User: A tyrosine lies among the helical residues of the site on this target, UPF0342 protein BR63_02195 from Clostridia. How does an antibody Fv meet it?
Target: MVYDKAHELAKALRFSPEYRQFKEAKEKISRNPESQKILEDFHKKQLEIQTMQMLGKEIPPEKMREYEKMSEILNYHPSVREFLQAEYKIAQMFADIQKILAEALDLELPKNE
Starting Fv: VH: QVQLQESGPGLVAPSQSLSITCTVSGFSLIVNSVNWVRQPPGKGLEWLGMIFWNGNTGYNSALKSRLSISKDNSKSQVFLKMNSLHTDDTARYYCARLLLSELRYWGQGTTLTVSS VL: DIVLTQSPASLSASVGETVTITCRASGNINNYLAWYQQKQGKSPQLLVYYASNLADGVPSRFSGSGSGTQYSLKINSLQPEDFGSYYCQHHNSFSRTFGGGTKLEIK

In silico complex, binder last:
Amino acid sequence: MVYDKAHELAKALRFSPEYRQFKEAKEKISRNPESQKILEDFHKKQLEIQTMQMLGKEIPPEKMREYEKMSEILNYHPSVREFLQAEYKIAQMFADIQKILAEALDLELPKNE
Amino acid sequence: QVQLQESGPGLVAPSQSLSITCTVSGFSLIVNSVNWVRQPPGKGLEWLGMIFWNGNTGYNSALKSRLSISKDNSKSQVFLKMNSLHTDDTARYYCARLLLSELRYWGQGTTLTVSS
Amino acid sequence: DIVLTQSPASLSASVGETVTITCRASGNINNYLAWYQQKQGKSPQLLVYYASNLADGVPSRFSGSGSGTQYSLKINSLQPEDFGSYYCQHHNSFSRTFGGGTKLEIK
């Protein structure tokens, strides 16, 4: 059954090194309210810019300057930087899985993050 | 200290594919964007494309069908791939860090020669 | 797609002279225009961004100006280290384009 294989894949993901690293990085963030706030603010700015990119809109230079200033602050918050790296790895895994499925069914997926 | 260093094959035959690696240090690819620029011998600069921190890409429209830019954040590496090489692709290839909307840090570049 | 036309393509000048390089855009680029310097055998270096702002460490003898479709880089009192190639560059959120370049040579 297709859904039995889907549950097997979910278990494999749950025991993956990528998920383990993500969980560990998330736990480090959870111990520090300052780091949580910095992550939340950074995610909000990232989402704002990503939405503009998806809509094909020009990103105002002021928004890019704000983002870049926030990204420099991460030099002083390695736990946030580590979490973002782990988060990206999980997103890459999902994108790779989607590509495998699309190729198996001869489907074309729109490019995503 | 911010550094970028390109490495590639040096010499490639026409019709084959190019793969150049940009290895960076002193900044993180998770939150920074990197651009590729080339310069044919004795000629001007040509922007090739970029990869954003989130993995989104932009390409020079004239070359888009032959280009692919990707990265590995944990290895601090950005990859430029170009297919169907011509002798006109002979150039010095640079990677550069985008900061405050400009290319403020550049690698030394690596030379690619496309010849039989 | 914006096209940048630089002029002159080459320029000869003596140390101590003042020179101006121009960059014309095919459409309004709203001051999103930078100037890069490339010395022989070296990587390009940012000189000016947003039409008129000097990058860190750039001598005050360099200045950028312009708006709309017409932009200029001025170099007062040329020094020996100023000889090389100069490129204007425009960007938007998704792409960048360079002008054809101006080679500045010692006369």
């Amino acid at each position: 059954m297709v859904y039995d294989k889907a549950h097997e894949l979910a278990k494999a993901l749950r025991f993956s090194p990528e998920y383990r690293q993500f969980k560990e990085a998330k736990e480090k963030i959870s111990r520090n309210p300052e780091s949580q706030k910095i992550l939340e603010d950074f995610h909000k700015k990232q989402l704002e810019i990503q939405t503009m990119q998806m809509l094909g809109k020009e990103i105002p230079p002021e928004k890019m300057r704000e983002y870049e200033k926030m990204s420099e602050i991460l030099n002083y918050h390695p736990s946030v930087r580590e979490f973002l790296q782990a988060e990206y790895k999980i997103a890459q895994m999902f994108a790779d899985i989607q590509k495998i499925l699309a190729e198996a069914l001869d489907l074309e997926l729109p490019k995503n993050e | 200290q911010v550094q970028l260093q390109e490495s590639g094959p040096g010499l490639v035959a026409p019709s084959q594919s190019l793969s150049i690696t940009c290895t960076v240090s002193g900044f993180s690819l998770i939150v920074n964007s990197v651009n590729w620029v080339r310069q044919p011998p004795g000629k001007g600069l040509e922007w090739l494309g970029m990869i954003f921190w989130n993995g989104n890409t932009g390409y020079n429209s004239a070359l888009k069908s032959r280009l692919s830019i990707s990265k590995d954040n944990s290895k601090s590496q950005v990859f430029l791939k170009m297919n169907s090489l011509h002798t006109d692709d002979t150039a010095r290839y640079y990677c550069a860090r985008l900061l405050l909307s400009e290319l403020r840090y550049w690698g030394q570049g690596t030379t690619l020669t496309v010849s039989s | 797609d914006i096209v940048l036309t630089q002029s002159p393509a080459s320029l000869s000048a003596s140390v101590g002279e003042t020179v101006t390089i121009t960059c014309r855009a095919s459409g309004n680029i709203n001051n999103y225009l930078a100037w890069y310097q490339q010395k022989q055998g070296k990587s390009p270096q940012l000189l000016v961004y947003y039409a008129s702002n000097l990058a860190d460490g750039v001598p005050s003898r360099f200045s950028g100006s312009g708006s709309g479709t017409q932009y200029s880089l001025k170099i007062n009192s040329l020094q020996p280290e100023d000889f090389g190639s100069y490129y204007c560059q425009h960007h938007n959120s998704f792409s960048r384009t360079f002008g054809g370049g101006t080679k500045l040579e010692i006369k």

Model: All structures and outcomes here are computed, and real binding may differ. Numbering runs sequentially along each chain; residues without VH or VL belong to the target. The tyrosine, Tyr67, touches VH Trp53 and hydrogen-bonds to the VH Val31 backbone. VL meets the loop around Glu58.

User: Do VH Ile30 to Glu, VH Leu100 to Phe and VL Phe94 to Arg strengthen or weaken the predicted grip? The originals touch Leu84/Gln85/Tyr88, Arg65/Glu68 and Gln53/Gly56, respectively.

Model: They weaken it, and no reliable pose emerges. Charge beside Leu84 may be costly, but no replacement is isolated.

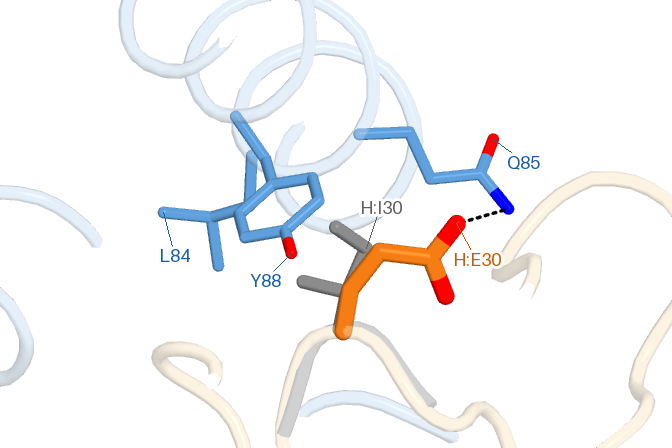
VH Ile30 to Glu near Leu84, Gln85 and Tyr88, with old side chain gray, new orange and target residues blue. Throughout, dashed lines are the polar contacts of just the one model drawn; the text follows the consensus of the predictions, so the two can differ.

User: Rate VH Leu99 to Ser, VL Tyr32 to Asn and VL Asn92 to Arg for affinity. The old residues graze Glu68, touch Pro61 and touch Glu58, respectively.

Model: Strongly positive, the prediction says; this becomes the running best. The serine still grazes Glu68, the asparagine has no stable partner, and the arginine lies against Glu58. Opposite charges plausibly help, though the credit is shared.

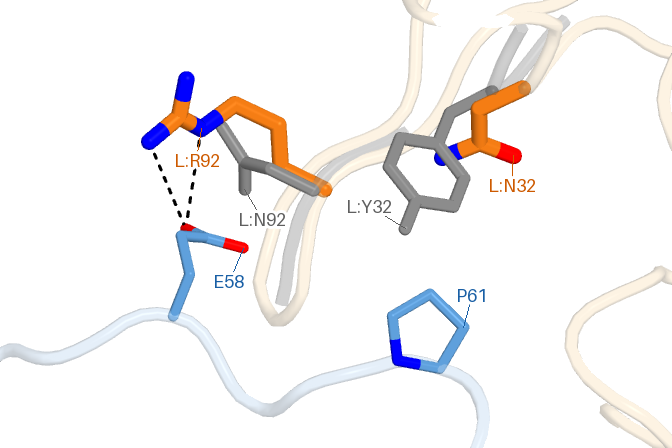
VL Asn92 to Arg and VL Tyr32 to Asn, with Glu58 and Pro61.

User: VH Trp53 rests against Gln46, Ile49, Gln50 and Tyr67. Does the VH Trp53 to Phe mutant retain less affinity?

Model: Yes, it is predicted to retain less. Gln50 drops out of reach, suggesting this patch needs the larger ring.

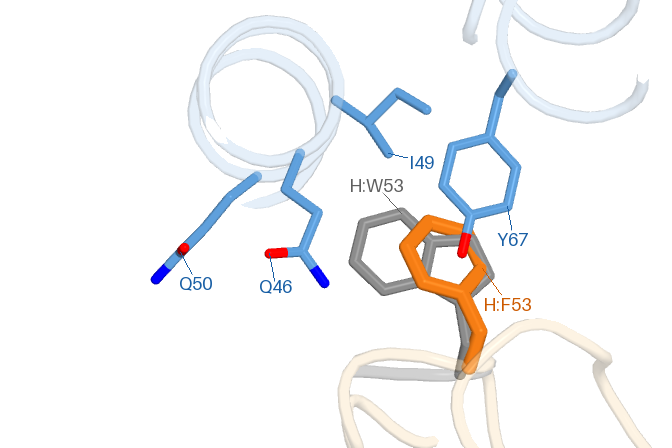
VH Trp53 to Phe, with Gln46, Ile49, Gln50 and Tyr67.

User: Which way does binding move with VH Asn56 to Gln, VH Leu100 to His and VL Arg92 to Asn? The originals hydrogen-bond to Gln53, bond through the backbone to Glu68, and touch Glu58, respectively.

Model: Downward, in the model, and the pose shifts. The glutamine merely touches Gln53, the histidine meets Glu72, and the asparagine brushes Pro61. Losing the positive charge near Glu58 may contribute.

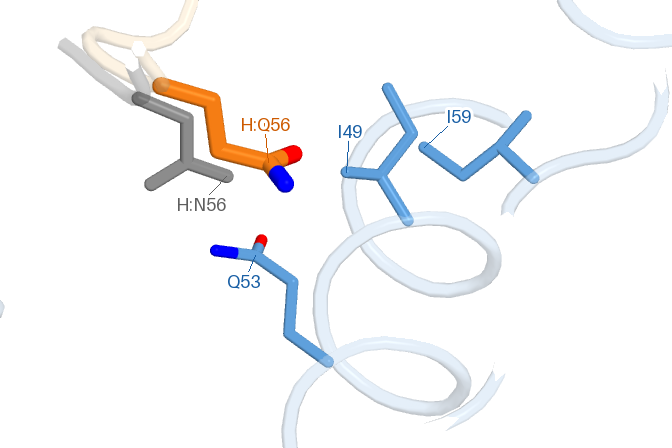
VH Asn56 to Gln, with Ile49, Gln53 and Ile59, the old binder overlaid on the new pose.

User: VH Ser99 grazes Glu68. Is VH Ser99 to Thr an upgrade or a downgrade?

Model: A predicted sideways move, so serine stays. Threonine, also small and polar, grazes Glu68 too. The VH Arg97 salt bridge to Glu72 and the VH Ser101 bond to Glu68 disappear without evident cost.

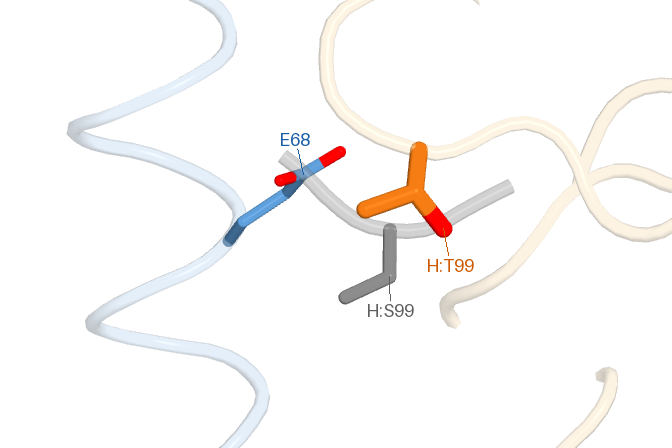
VH Ser99 to Thr beside Glu68.

User: What do VH Ser28 to Gln, VH Ser99 to Gly and VH Leu100 to Lys do to the grip? The first serine brushes Arg81 and Gln85, the second brushes Glu68, and the leucine's backbone bonds to Glu68.

Model: They weaken the modelled grip greatly, leaving no trustworthy pose. Glycine might loosen CDR-H3, or lysine might clash in charge with Arg65.

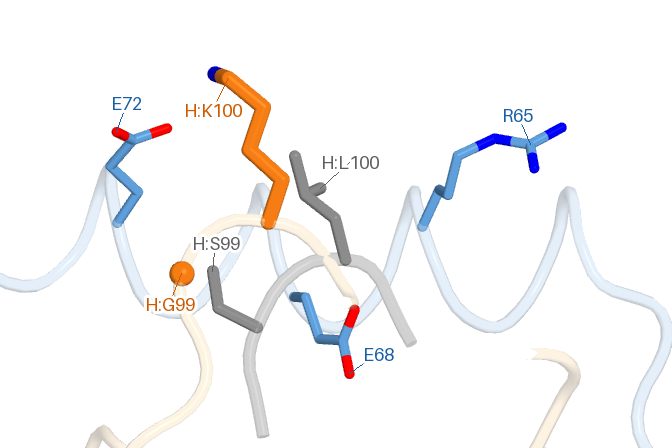
VH Leu100 to Lys and VH Ser99 to Gly, with Arg65, Glu68 and Glu72.

User: Rate VH Ser28 to Glu alone, from that same light contact with Arg81 and Gln85.

Model: Null, by the prediction, so the running best stands. Glutamate reaches Arg81 and hydrogen-bonds to Gln85, but the added contacts bring no clear gain.

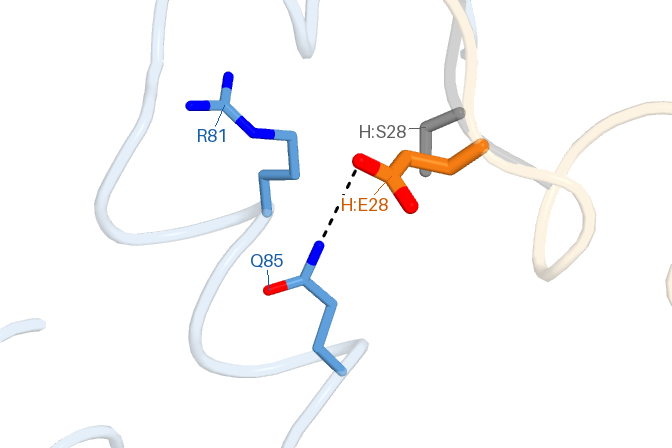
VH Ser28 to Glu, with Arg81 and Gln85.

User: Is affinity lower with VH Phe52 to Ser, VL Ser93 to Ile and VL Phe94 to His? The first touches Met64, the second hydrogen-bonds to Glu58 and Ile59, and the third touches Gln53.

Model: Yes, it is predicted to be far lower, with the pose uncertain. Removing both phenyl rings and a bonding hydroxyl probably strips away too much.

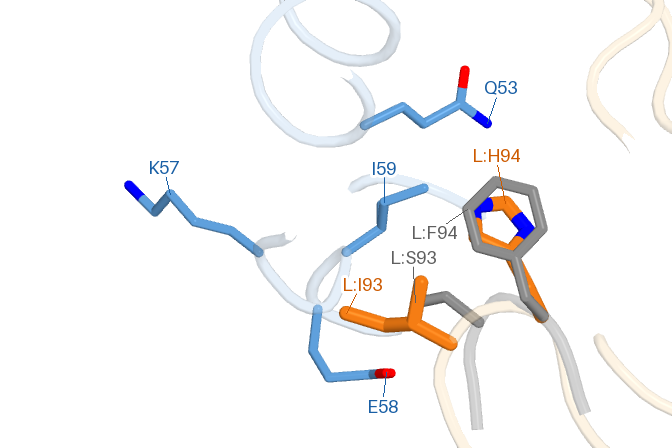
VL Ser93 to Ile and VL Phe94 to His, overlaid on the earlier pose, with Gln53, Lys57, Glu58 and Ile59.

User: VH Gly55 just brushes Tyr88. Where does binding go with VH Gly55 to Pro?

Model: Downward, as computed. Proline finds no lasting contact, and VH Trp53 loses Gln50, perhaps because CDR-H2 is distorted.

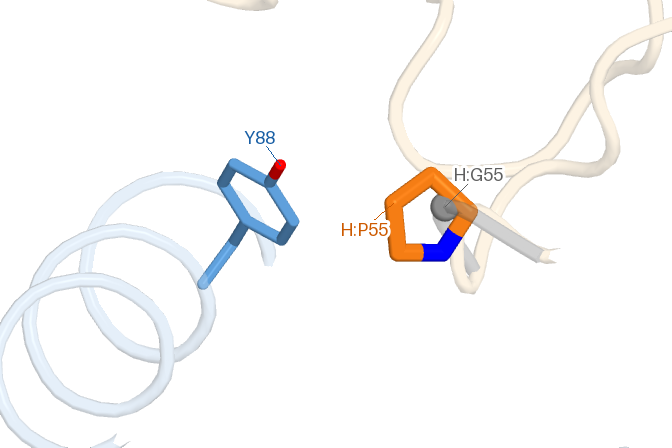
VH Gly55 to Pro near Tyr88.

User: And is VH Gly55 to Leu, at that spot by Tyr88, an upgrade or a downgrade?

Model: A predicted downgrade. Leucine only skims Asn112. Both results suggest the loop needs glycine's small size or backbone freedom.

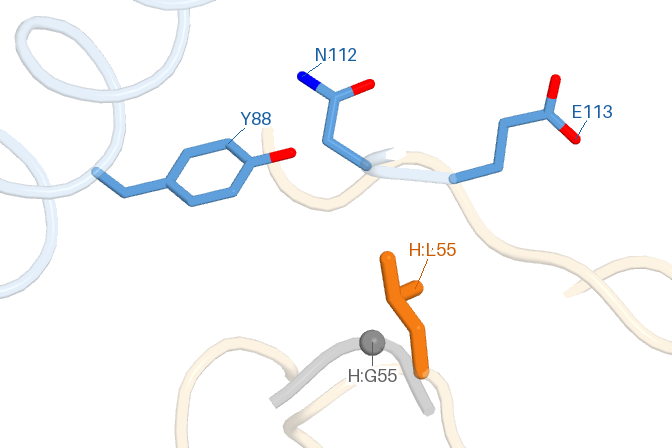
VH Gly55 to Leu, with Tyr88, Asn112 and Glu113.

User: How does the grip respond to VH Ser28 to Glu, VH Asn32 to Gln and VL Asn32 back to Tyr? The first brushes Arg81 and Gln85, the second brushes Ser71, and the third has no stable partner.

Model: The predicted grip strengthens, giving a new running best. Glutamate hydrogen-bonds to Gln85 and glutamine to Ser71; tyrosine covers Pro61 and bonds to Glu62, though VL Arg92 and VL Ser93 release Glu58. Since glutamate alone is neutral, the other replacements probably matter.

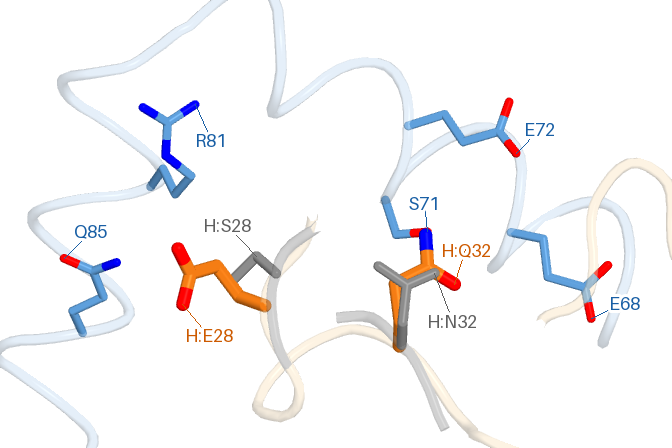
VH Ser28 to Glu and VH Asn32 to Gln, with Glu68, Ser71, Glu72, Arg81 and Gln85.

User: VH Asn56 touches and hydrogen-bonds to Gln53. Rate VH Asn56 to Asp.

Model: Positive, in the model, and it is carried forward. Aspartate merely grazes Asn112, but the pose shifts: VH Phe52 trades Ile59 and Met64 for Gln50 and Gln53, VH Trp53 bonds to Gln50, and VH Gln32 loses its Ser71 bond. The benefit seems indirect.

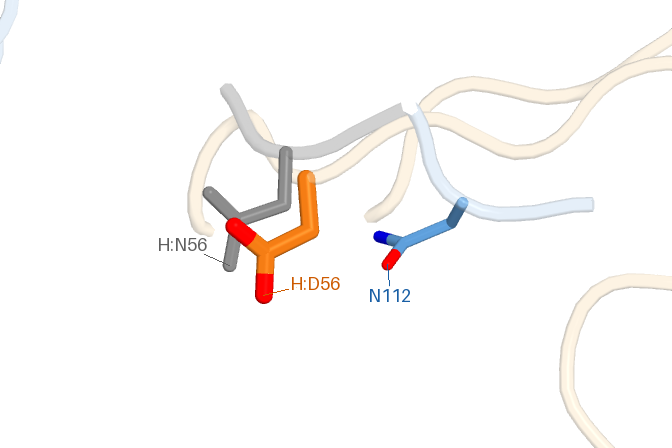
VH Asn56 to Asp near Asn112, the old binder overlaid on the new pose.

User: Do VH Ile30 to Val and VL Ser93 to Gly leave less affinity? Isoleucine touches Leu84 and Gln85; serine touches Gly56 and bonds to Gln53 and Lys57.

Model: No, predicted affinity rises, and both join the running best. Valine keeps both contacts, and glycine keeps the backbone bonds to Gln53 and Lys57. VH Glu28 gains a salt bridge to Arg81, and VL His91 bonds to the Ile59 backbone. Smaller side chains may allow closer seating.

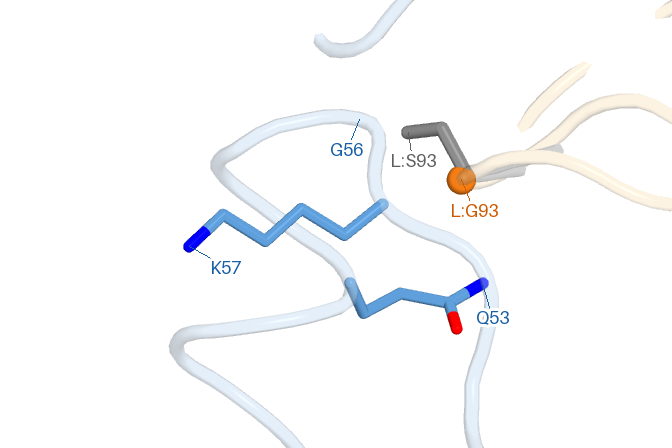
VL Ser93 to Gly, with Gln53, Gly56 and Lys57.

User: Which way does binding move with VH Phe52 to Leu, VH Leu98 to Tyr and VL His90 to Lys? The originals touch Gln50/Gln53, graze Glu68 and touch Glu58, respectively.

Model: Sharply downward, in the prediction. Leucine only skims Gln53, tyrosine still grazes Glu68, and lysine finds no stable partner. Lost ring packing may explain it; positive charge near Glu58 is apparently not enough.

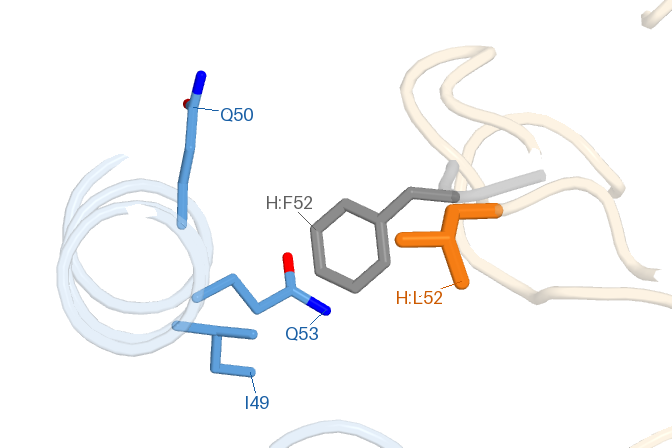
VH Phe52 to Leu, with Ile49, Gln50 and Gln53.

User: Are VH Val31 to Ile, VL Gly93 to Tyr and VL Phe94 to Lys an upgrade or a downgrade? Valine meets Phe42 and Tyr67, glycine bonds to Gln53 and Lys57, and phenylalanine touches Gln53 and Asn112.

Model: A large predicted downgrade. Isoleucine adds Ser71 and Leu74, and tyrosine meets Gln53, Glu58 and Ile59, but lysine holds nothing steadily. The pose shifts and VH Phe52 loses both glutamines, possibly displaced by the added bulk.

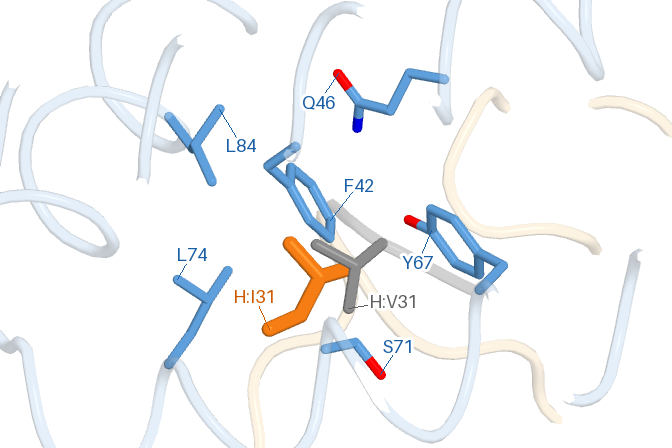
VH Val31 to Ile, with Phe42, Gln46, Tyr67, Ser71, Leu74 and Leu84.

User: Do VH Phe52 to Tyr, VH Trp53 to Ile and VL Arg92 to Asn strengthen or weaken the grip? The first touches Gln50 and Gln53, the second spans Gln46, Ile49, Gln50 and Tyr67, and the third salt-bridges Glu58.

Model: They weaken the computed grip greatly, and no dependable pose results. Losing tryptophan is a plausible cause, since even phenylalanine falls short there.

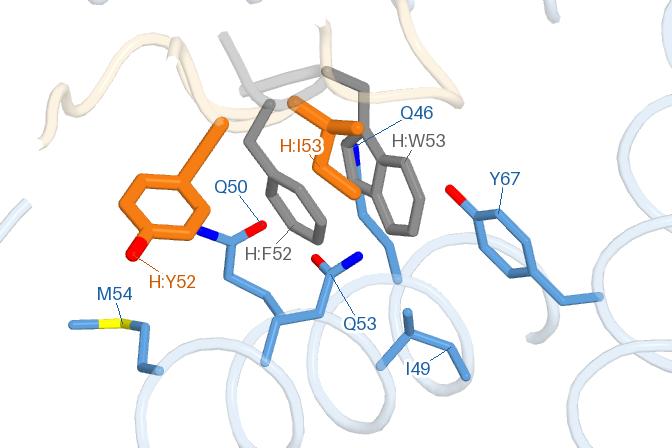
VH Trp53 to Ile and VH Phe52 to Tyr, with Gln46, Ile49, Gln50, Gln53, Met54 and Tyr67.

User: Which design is best overall?

Model: The one carrying VH Glu28, Val30, Gln32, Asp56 and Ser99 with VL Arg92 and Gly93. It is predicted to bind far better than the start, with a confident interface.
Final Fv: VH: QVQLQESGPGLVAPSQSLSITCTVSGFELVVQSVNWVRQPPGKGLEWLGMIFWNGDTGYNSALKSRLSISKDNSKSQVFLKMNSLHTDDTARYYCARLSLSELRYWGQGTTLTVSS VL: DIVLTQSPASLSASVGETVTITCRASGNINNYLAWYQQKQGKSPQLLVYYASNLADGVPSRFSGSGSGTQYSLKINSLQPEDFGSYYCQHHRGFSRTFGGGTKLEIK

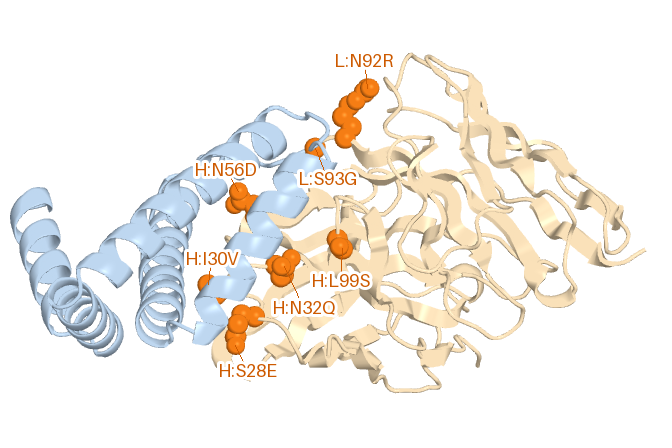
The final complex, target pale blue and binder pale orange, with changed side chains as orange spheres.

User: What does this target want from a binder?

Model: The predictions favor tryptophan at VH 53 against Ile49, Gln50 and Tyr67, with glycine at VH 55 and aspartate at VH 56. Single replacements support those choices.

Combined mutants suggest the rest: phenylalanines at VH 52 and VL 94 against Gln53; compact hydrophobes at VH 30 and 31 by Leu84 and Phe42; and a small polar VH 99 beside leucine at VH 100, near Glu68. The Glu58 loop suits VL Tyr32, VL Arg92 and VL Gly93.

The predictions disfavor shrinking the tryptophan or replacing VH Gly55 and, less certainly, enlarging VL 93 or putting charge at VH 30, VH 100 or VL 94.